Mutational analysis of a nanobody designed against a PaaI family thioesterase

The target was a PaaI family thioesterase from Rhodospirillales.

Target sequence: MSLETPARSFIEAIITGAPLARKLGVTLTAVGSDTIELALPFSPGNVTVGETVHGGTIASLIDIAGAGLSTLAADPARHTRGSTSSLVINYLRPANGVDLAAKGTILRAGRDTVISEIEVAGPDGKLVAKGTVTSRLA

Starting nanobody (VHH), numbered sequentially: QVQLQESGGGLVQPGGSLRLSCIASGRTSSLLIMGWFRQVPGKERTFVSGILLSLGFTYYVNSVKGRFTISRDRAKNTVYLQMNSLKPEDTAVYYCAAARGVDDFDYWGQGTQVTVSS

Backbone model:
């Protein structure tokens, strides 16, 4: 893991600086040219019932990761805009009262389309959710 | 393989404004970020502001938010830093910098002096 640098700080601010990401407390724990890792702290404000993290909170984490990957993949000579065109999530296990980690990778970076896979896990390393994010660049 | 050339520095009074320019030449299509750093003698170079060259997202350190604006002219491969409401503590050599990736800034200009004094 490289030391924190101005470029890493800039990228973290871009990826996690949106109001929703800040509200959730999402942080960037690792980033590469085609990979991203985010952390989501547990908060009672992010649950569905009891201490179970809301599926919408998990979806937000996955979407933020996918948007971050597509932002990094955008070609300065070709692209000036980006958006998520689809988000498909399988929820596999409940996350009760725990922090979550998202690990994302680019599966395919086409000319104007980025397809990413995001895995969400708790502290035990077991998969809580897995999502595919399709991003459109223009 | 990328050259960065700053211009626009100078001497101004407190409350004044300056516009810095940075022209990138060479193999600029590989650049991800362009931005500005500043350095006070005897201190380490510090980040001021940056812009993502593809999607146009900008970032500013807290000390310059609301006073400085980074922008770009895509056609001229030029990035600007509009500095308003200048304070003596903004006095520094300002460096343009560029990064190809997420790890660190790879390319640096020679710097342009900004002096804010009464």
């Amino acid at each position: 893991m490289s030391l924190e640098t101005p470029a890493r700080s800039f990228i973290e601010a871009i990826i996690t600086g949106a109001p929703l990401a800040r509200k959730l407390g999402v942080t960037l724990t690792a980033v590469g040219s085609d990979t991203i890792e985010l952390a989501l702290p547990f908060s009672p404000g992010n649950v569905t019932v009891g201490e179970t993290v809301h599926g919408g909170t998990i979806a937000s984490l996955i979407d933020i990761a996918g948007a971050g990957l597509s932002t990094l993949a955008a070609d300065p000579a070709r692209h000036t805009r980006g958006s998520t065109s689809s988000l498909v999530i399988n929820y596999l296990r409940p996350a009760n009262g725990v922090d979550l980690a998202a690990k994302g990778t680019i599966l395919r970076a086409g000319r104007d389309t980025v397809i990413s896979e995001i895995e969400v896990a708790g502290p035990d390393g077991k998969l809580v959710a897995k999502g595919t994010v399709t991003s459109r660049l223009a | 393989q990328v050259q960065l050339q700053e211009s626009g520095g100078g001497l101004v009074q407190p409350g004044g404004s300056l516009r810095l320019s940075c022209i990138a030449s060479g193999r600029t299509s590989s650049l991800l970020i362009m931005g500005w750093f500043r350095q006070v003698p005897g201190k380490e170079r510090t980040f001021v502001s940056g812009i993502l060259l593809s999607l146009g997202f900008t970032y500013y350190v807290n000390s310059v938010k609301g006073r400085f604006t980074i922008s770009r002219d895509r056609a001229k491969n030029t990035v600007y830093l509009q500095m308003n409401s200048l304070k003596p503590e903004d006095t520094a050599v300002y460096y343009c910098a560029a990064a190809r990736g997420v790890d660190d800034f790879d390319y640096w200009g020679q710097g342009t002096q900004v002096t804010v004094s009464s």

All structures and outcomes described here were predicted computationally, and binding was never measured.

The first mutant carried tyrosine in place of Leu52 in CDR2 and lysine in place of Asp103 in CDR3. It ranked far lower than the starting design, which remained the parent sequence. Leu52 had rested against target Phe10, and Asp103 had formed a backbone hydrogen bond to target Thr5. The mutant could not be docked reliably, so the effects of added bulk and reversed charge could not be separated.

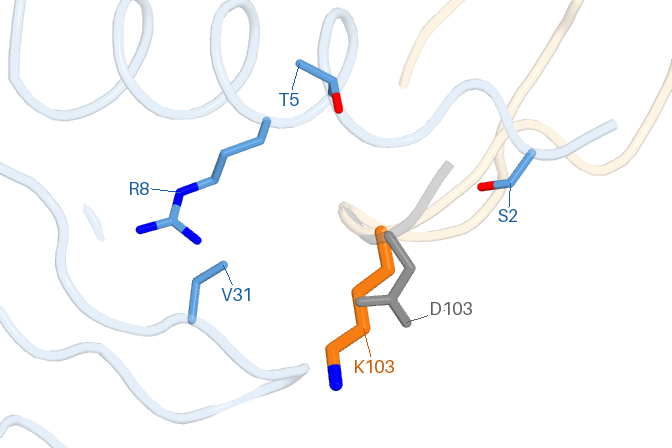
Lysine in place of Asp103 near target Ser2, Thr5, Arg8 and Val31, with the old side chain gray, the new one orange and target residues blue. Each close-up shows one of several predicted models, with close polar atoms joined by dashes; some don't hold up in repeat predictions, and the text doesn't count them.

Isoleucine in place of Ser54 in CDR2 was predicted to be strongly deleterious. The serine had lain against Ala74 and Pro76 in a target loop, and no dependable binding mode emerged for the mutant. A larger, β-branched side chain may not fit so close to this loop.

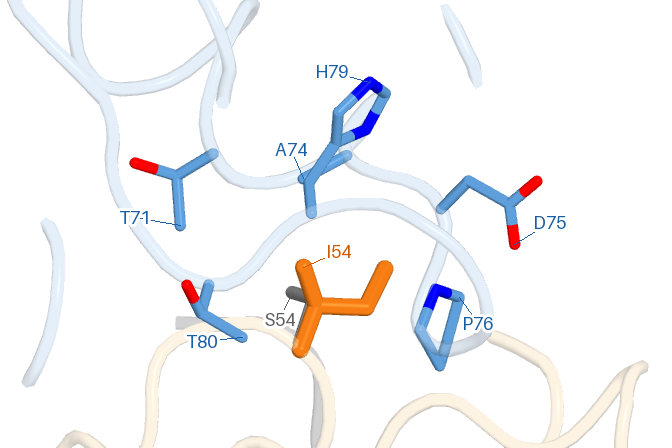
Isoleucine in place of Ser54, overlaid on the parent pose near target Ala74, Asp75 and Pro76.

With phenylalanine in place of Gly50 in CDR2, predicted affinity was much lower. Gly50 had only grazed target Phe10, and the mutant's placement was uncertain. The absence of a side chain here probably left room for the target's ring, which a second ring would crowd.

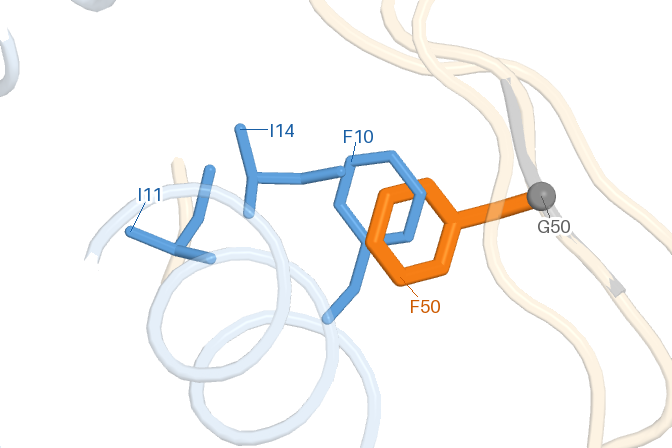
Phenylalanine in place of Gly50, overlaid on the parent pose near target Phe10, Ile11 and Ile14.

Glutamate in place of Leu31 and leucine in place of Ile33, both in CDR1, improved the modelled interface. Position 31 stayed at the margin, just reaching target Pro76. Leu33 kept the contacts with target Phe10 and Ile11 and added Ala7 of the same helix, while binder Leu52 moved from target Phe10 to Ile14. Leucine branches farther from the backbone than isoleucine and may fit this helical face better, although neither mutation was tested alone. This mutant became the parent sequence.

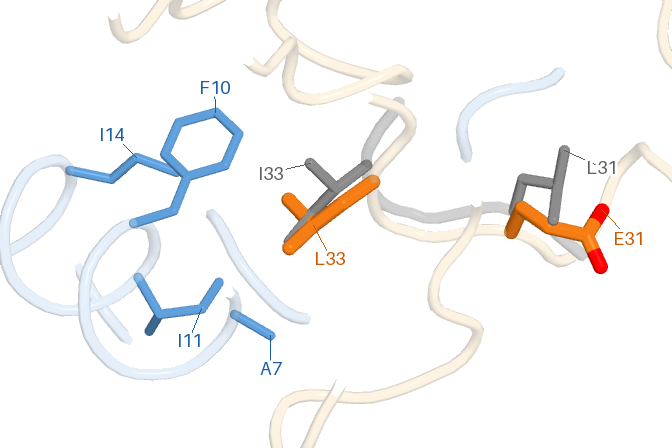
Leucine in place of Ile33 and glutamate in place of Leu31, with target Ala7, Phe10, Ile11 and Ile14.

A mutant with isoleucine in place of Val102 in CDR3 ranked lower than the new parent sequence and was discarded. Valine had sat among target Ile11, Val31, Gly32 and Leu72. Isoleucine lost Leu72 despite its extra carbon, suggesting that shape mattered more than added hydrophobic surface in this patch.

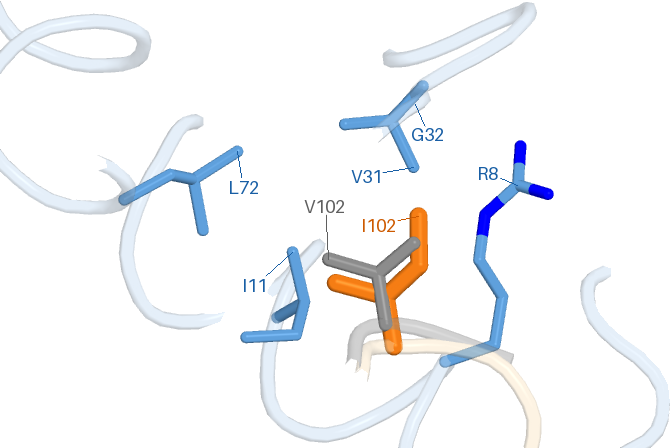
Isoleucine in place of Val102, with target Arg8, Ile11, Val31, Gly32 and Leu72.

Isoleucine in place of Gly50, combined with aspartate in place of Leu52, lowered predicted affinity sharply. In the parent sequence, these CDR2 residues had skimmed target Phe10 and leaned on target Ile14, respectively; the mutant gave no trustworthy complex. Crowding at position 50, a charge against a nonpolar surface at position 52, or both could have been responsible.

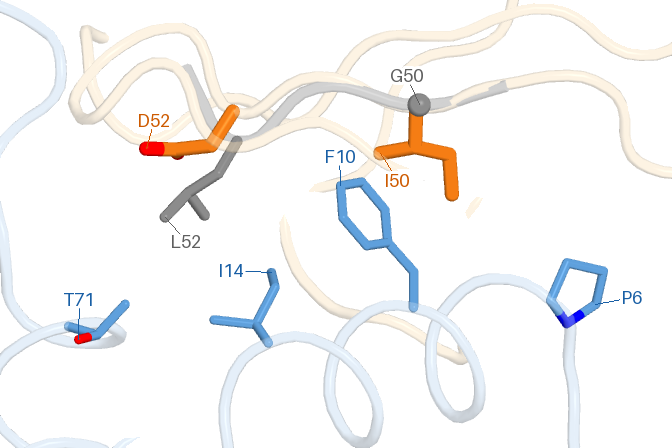
Aspartate in place of Leu52 and isoleucine in place of Gly50, overlaid on the parent pose near target Phe10 and Ile14.

With tryptophan in place of Leu53 and tyrosine in place of Ser54, the modelled interface deteriorated severely. Both original CDR2 residues had touched target Pro76, and Ser54 also met target Ala74. No reliable arrangement was found for the mutant. The result was consistent with limited room at position 54, though the tryptophan may also have contributed.

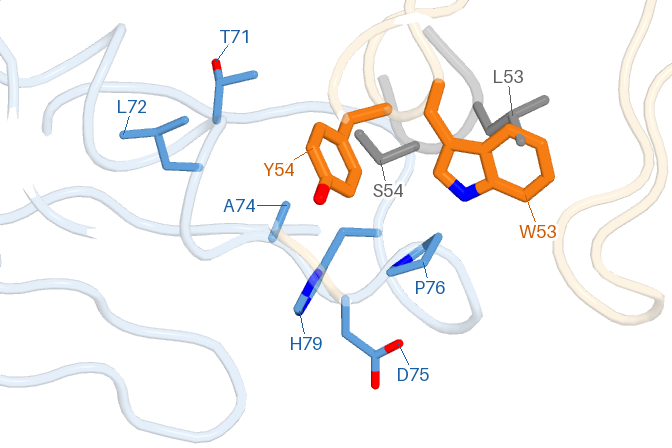
Tyrosine in place of Ser54 and tryptophan in place of Leu53, with target Thr71, Ala74, Pro76 and His79.

Tryptophan in place of Tyr59 in CDR2 ranked far lower. Tyrosine had spanned target Phe10 and Ala13, whereas tryptophan retained only Phe10. Elsewhere, binder Leu32 gained target Ile11 and binder Val102 lost target Leu72. The larger indole appeared to sit less well along the helix and to disturb more distant packing.

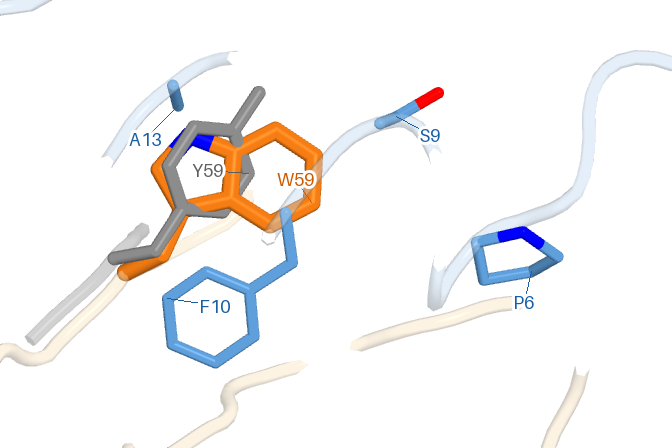
Tryptophan in place of Tyr59, with target Pro6, Ser9, Phe10 and Ala13.

Phenylalanine in place of Leu52, together with histidine in place of Asp103, was predicted to be highly deleterious. Leu52 had contacted target Ile14, and Asp103 had made its backbone hydrogen bond to target Thr5. The mutant's contacts were too uncertain to interpret. Like the first mutant, it paired an aromatic ring at 52 with loss of the acid at 103, leaving the cause unresolved.

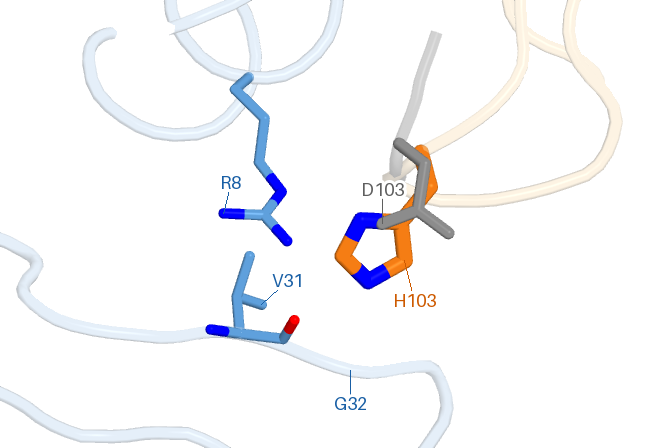
Histidine in place of Asp103, overlaid on the parent pose near target Arg8, Val31 and Gly32.

For phenylalanine in place of Leu33 in CDR1 and threonine in place of Asp104 in CDR3, predicted affinity was far lower. Leu33 had fitted against target Ala7, Phe10 and Ile11, and Asp104 against target Thr5. The mutant had no well-defined position on the target. A rigid ring may have been too large at 33, but an effect of the threonine could not be excluded.

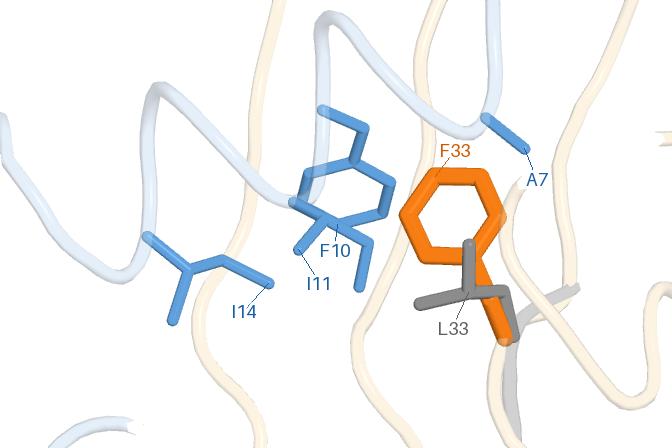
Phenylalanine in place of Leu33, overlaid on the parent pose near target Ala7, Phe10, Ile11 and Ile14.

Valine in place of Phe57 in CDR2 caused the modelled interface to deteriorate greatly. The phenyl ring had bridged target Ile14 and Thr71, which lie in separate helices, while valine reached only Ile14. Hydrophobic character alone therefore seemed insufficient without the length and broad face of the ring.

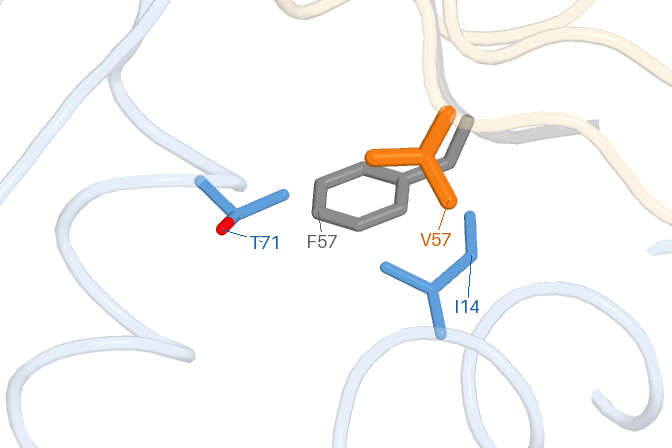
Valine in place of Phe57, with target Ile14 and Thr71.

With phenylalanine in place of Leu55 in CDR2, predicted affinity was higher. The ring preserved leucine's contacts with target Thr71, Ala74, Thr80 and Arg81, gave up the loop residue His79, and reached Gly82 and Leu137 in the target's strands. Binder Val102 also gained a backbone hydrogen bond to target Arg8, while binder Ser54 lost target Ala74. The larger, flat side chain probably filled the space between helix and strands more completely. The mutation was carried forward into the parent sequence.

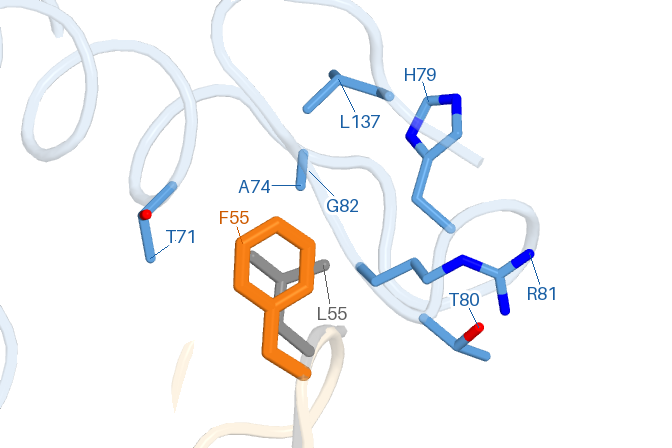
Phenylalanine in place of Leu55, with target Thr71, Ala74, His79, Thr80, Arg81, Gly82 and Leu137.

A mutant with phenylalanine in place of Tyr59 and tryptophan in place of Phe105 ranked far lower than this parent sequence. Position 59 kept target Phe10 but lost Ala13. In CDR3, position 105 left target Pro6 and Ala7 and merely brushed Met1. The nanobody shifted, separating its Phe37 from target Pro6 and breaking the backbone hydrogen bonds from its Val102 and Asp103 to target Arg8 and Thr5. Either the missing hydroxyl or the bulkier indole could have prompted the movement.

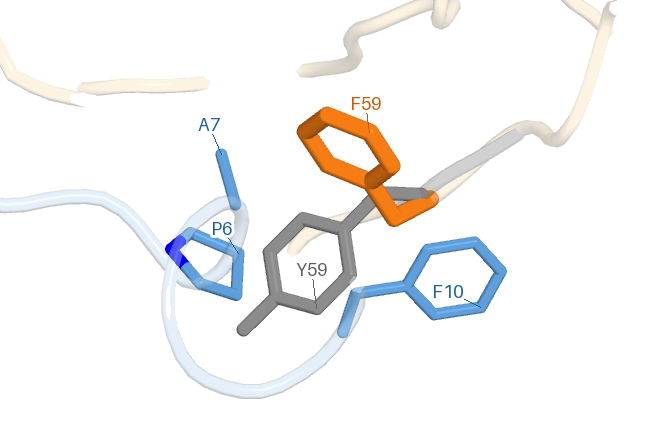
Phenylalanine in place of Tyr59, with the parent binder overlaid on the new pose near target Pro6, Ala7 and Phe10.

Valine in place of Gly50 was predicted to be strongly deleterious. Valine and binder Phe47 both came to rest on target Phe10, and binder Tyr59 gained a hydrogen bond to the backbone of target Ile14. However, framework Phe37 and Phe47 lost target Pro6, and binder Ser54 lost target Pro76. Even a modest side chain here appeared to gain local contact by wedging other parts of the interface apart.

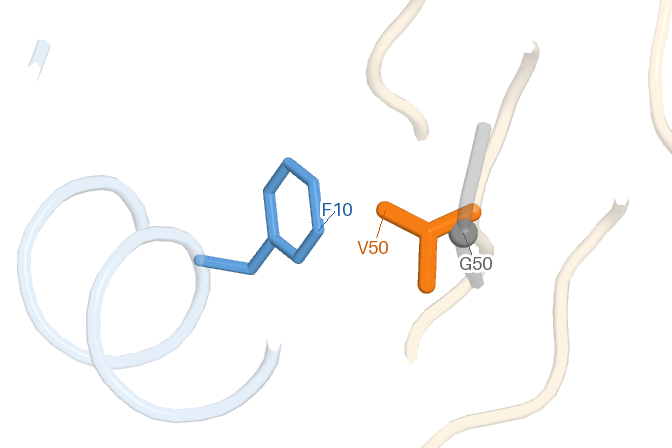
Valine in place of Gly50, with target Phe10.

Lysine in place of Phe105 in CDR3 gave a much lower predicted affinity. The ring had covered Pro6 and Ala7 at the start of the target helix, and the mutant could not be placed with confidence. A flexible, charged side chain was probably a poor match for this nonpolar surface.

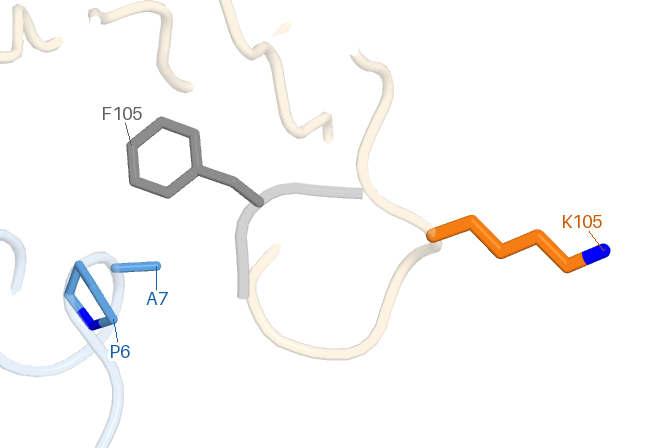
Lysine in place of Phe105, overlaid on the parent pose near target Pro6 and Ala7.

When phenylalanine in place of Leu33 was paired with threonine in place of Asp103, the modelled interface deteriorated severely, and no credible complex emerged. Leu33 had contacted target Ala7, Phe10 and Ile11. In this parent sequence, Asp103 made both its backbone hydrogen bond to target Thr5 and a salt bridge with target Arg8, which neutral threonine cannot form. Both mutants containing Phe33 fared poorly, hinting at crowding, but neither isolated that mutation.

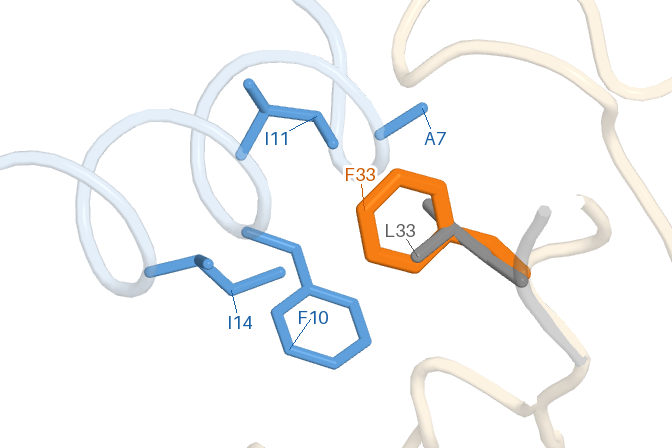
Phenylalanine in place of Leu33, superposed on the parent pose beside target Ala7, Phe10, Ile11 and Ile14.

Glycine in place of Phe55 ranked far lower, leaving the parent sequence unchanged. The mutation removed the ring that had engaged target Thr71, Ala74, Thr80, Arg81, Gly82 and Leu137, and the binding mode became uncertain. Lost packing was the likely cause, perhaps compounded by a more flexible CDR2.

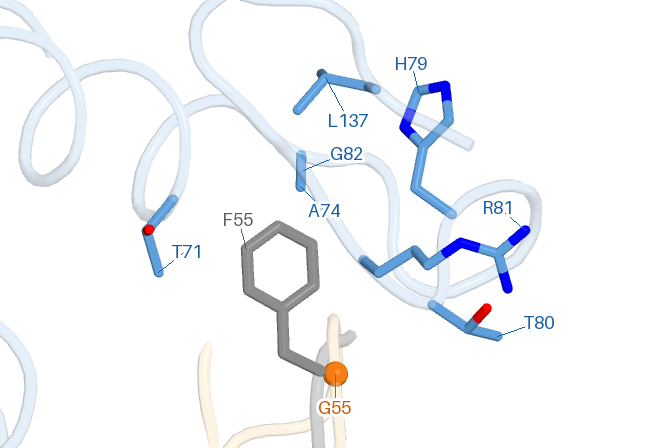
Glycine in place of Phe55, overlaid on the parent pose near target Thr71, Ala74, Thr80, Arg81, Gly82 and Leu137.

The best design contained glutamate in place of Leu31, leucine in place of Ile33 and phenylalanine in place of Leu55. It ranked far higher than the starting nanobody, and its interface was predicted with confidence.

Final sequence: QVQLQESGGGLVQPGGSLRLSCIASGRTSSELLMGWFRQVPGKERTFVSGILLSFGFTYYVNSVKGRFTISRDRAKNTVYLQMNSLKPEDTAVYYCAAARGVDDFDYWGQGTQVTVSS

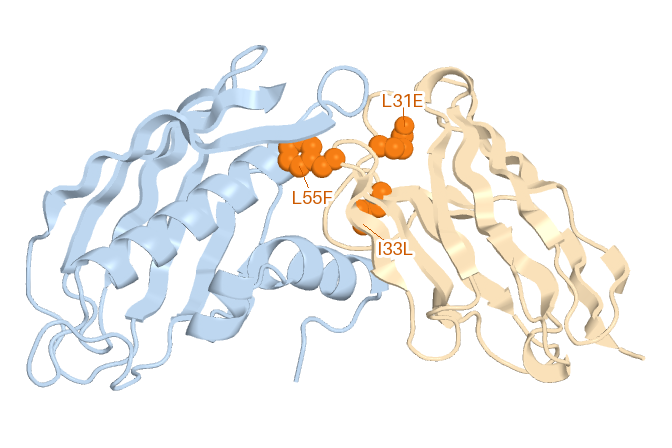
The final complex, with the target pale blue, the binder pale orange and side chains that differ from the start as orange spheres.

Overall, the predictions favored a closely fitted, mostly hydrophobic binder surface along the target helix from Pro6 to Ile14. Binder Phe37, Phe47 and Phe105 surrounded target Pro6, while binder Leu33, Leu52, Phe57 and Tyr59 covered the rest of that face. In CDR3, valine was preferred to isoleucine at 102, and Asp103 supplied a negative charge opposite target Arg8. At binder position 55, facing the target's strands, phenylalanine was preferred to leucine and greatly preferred to glycine.

The predictions also favored keeping binder positions 50 and 54 small, as glycine and serine. They argued against shortening Phe57 to valine, enlarging Tyr59 to tryptophan or placing lysine at 105. Phenylalanine at 33, aromatic or acidic residues at 52 and replacement of Asp103 were disfavored as well, though only in double mutants, so these cautions are less certain.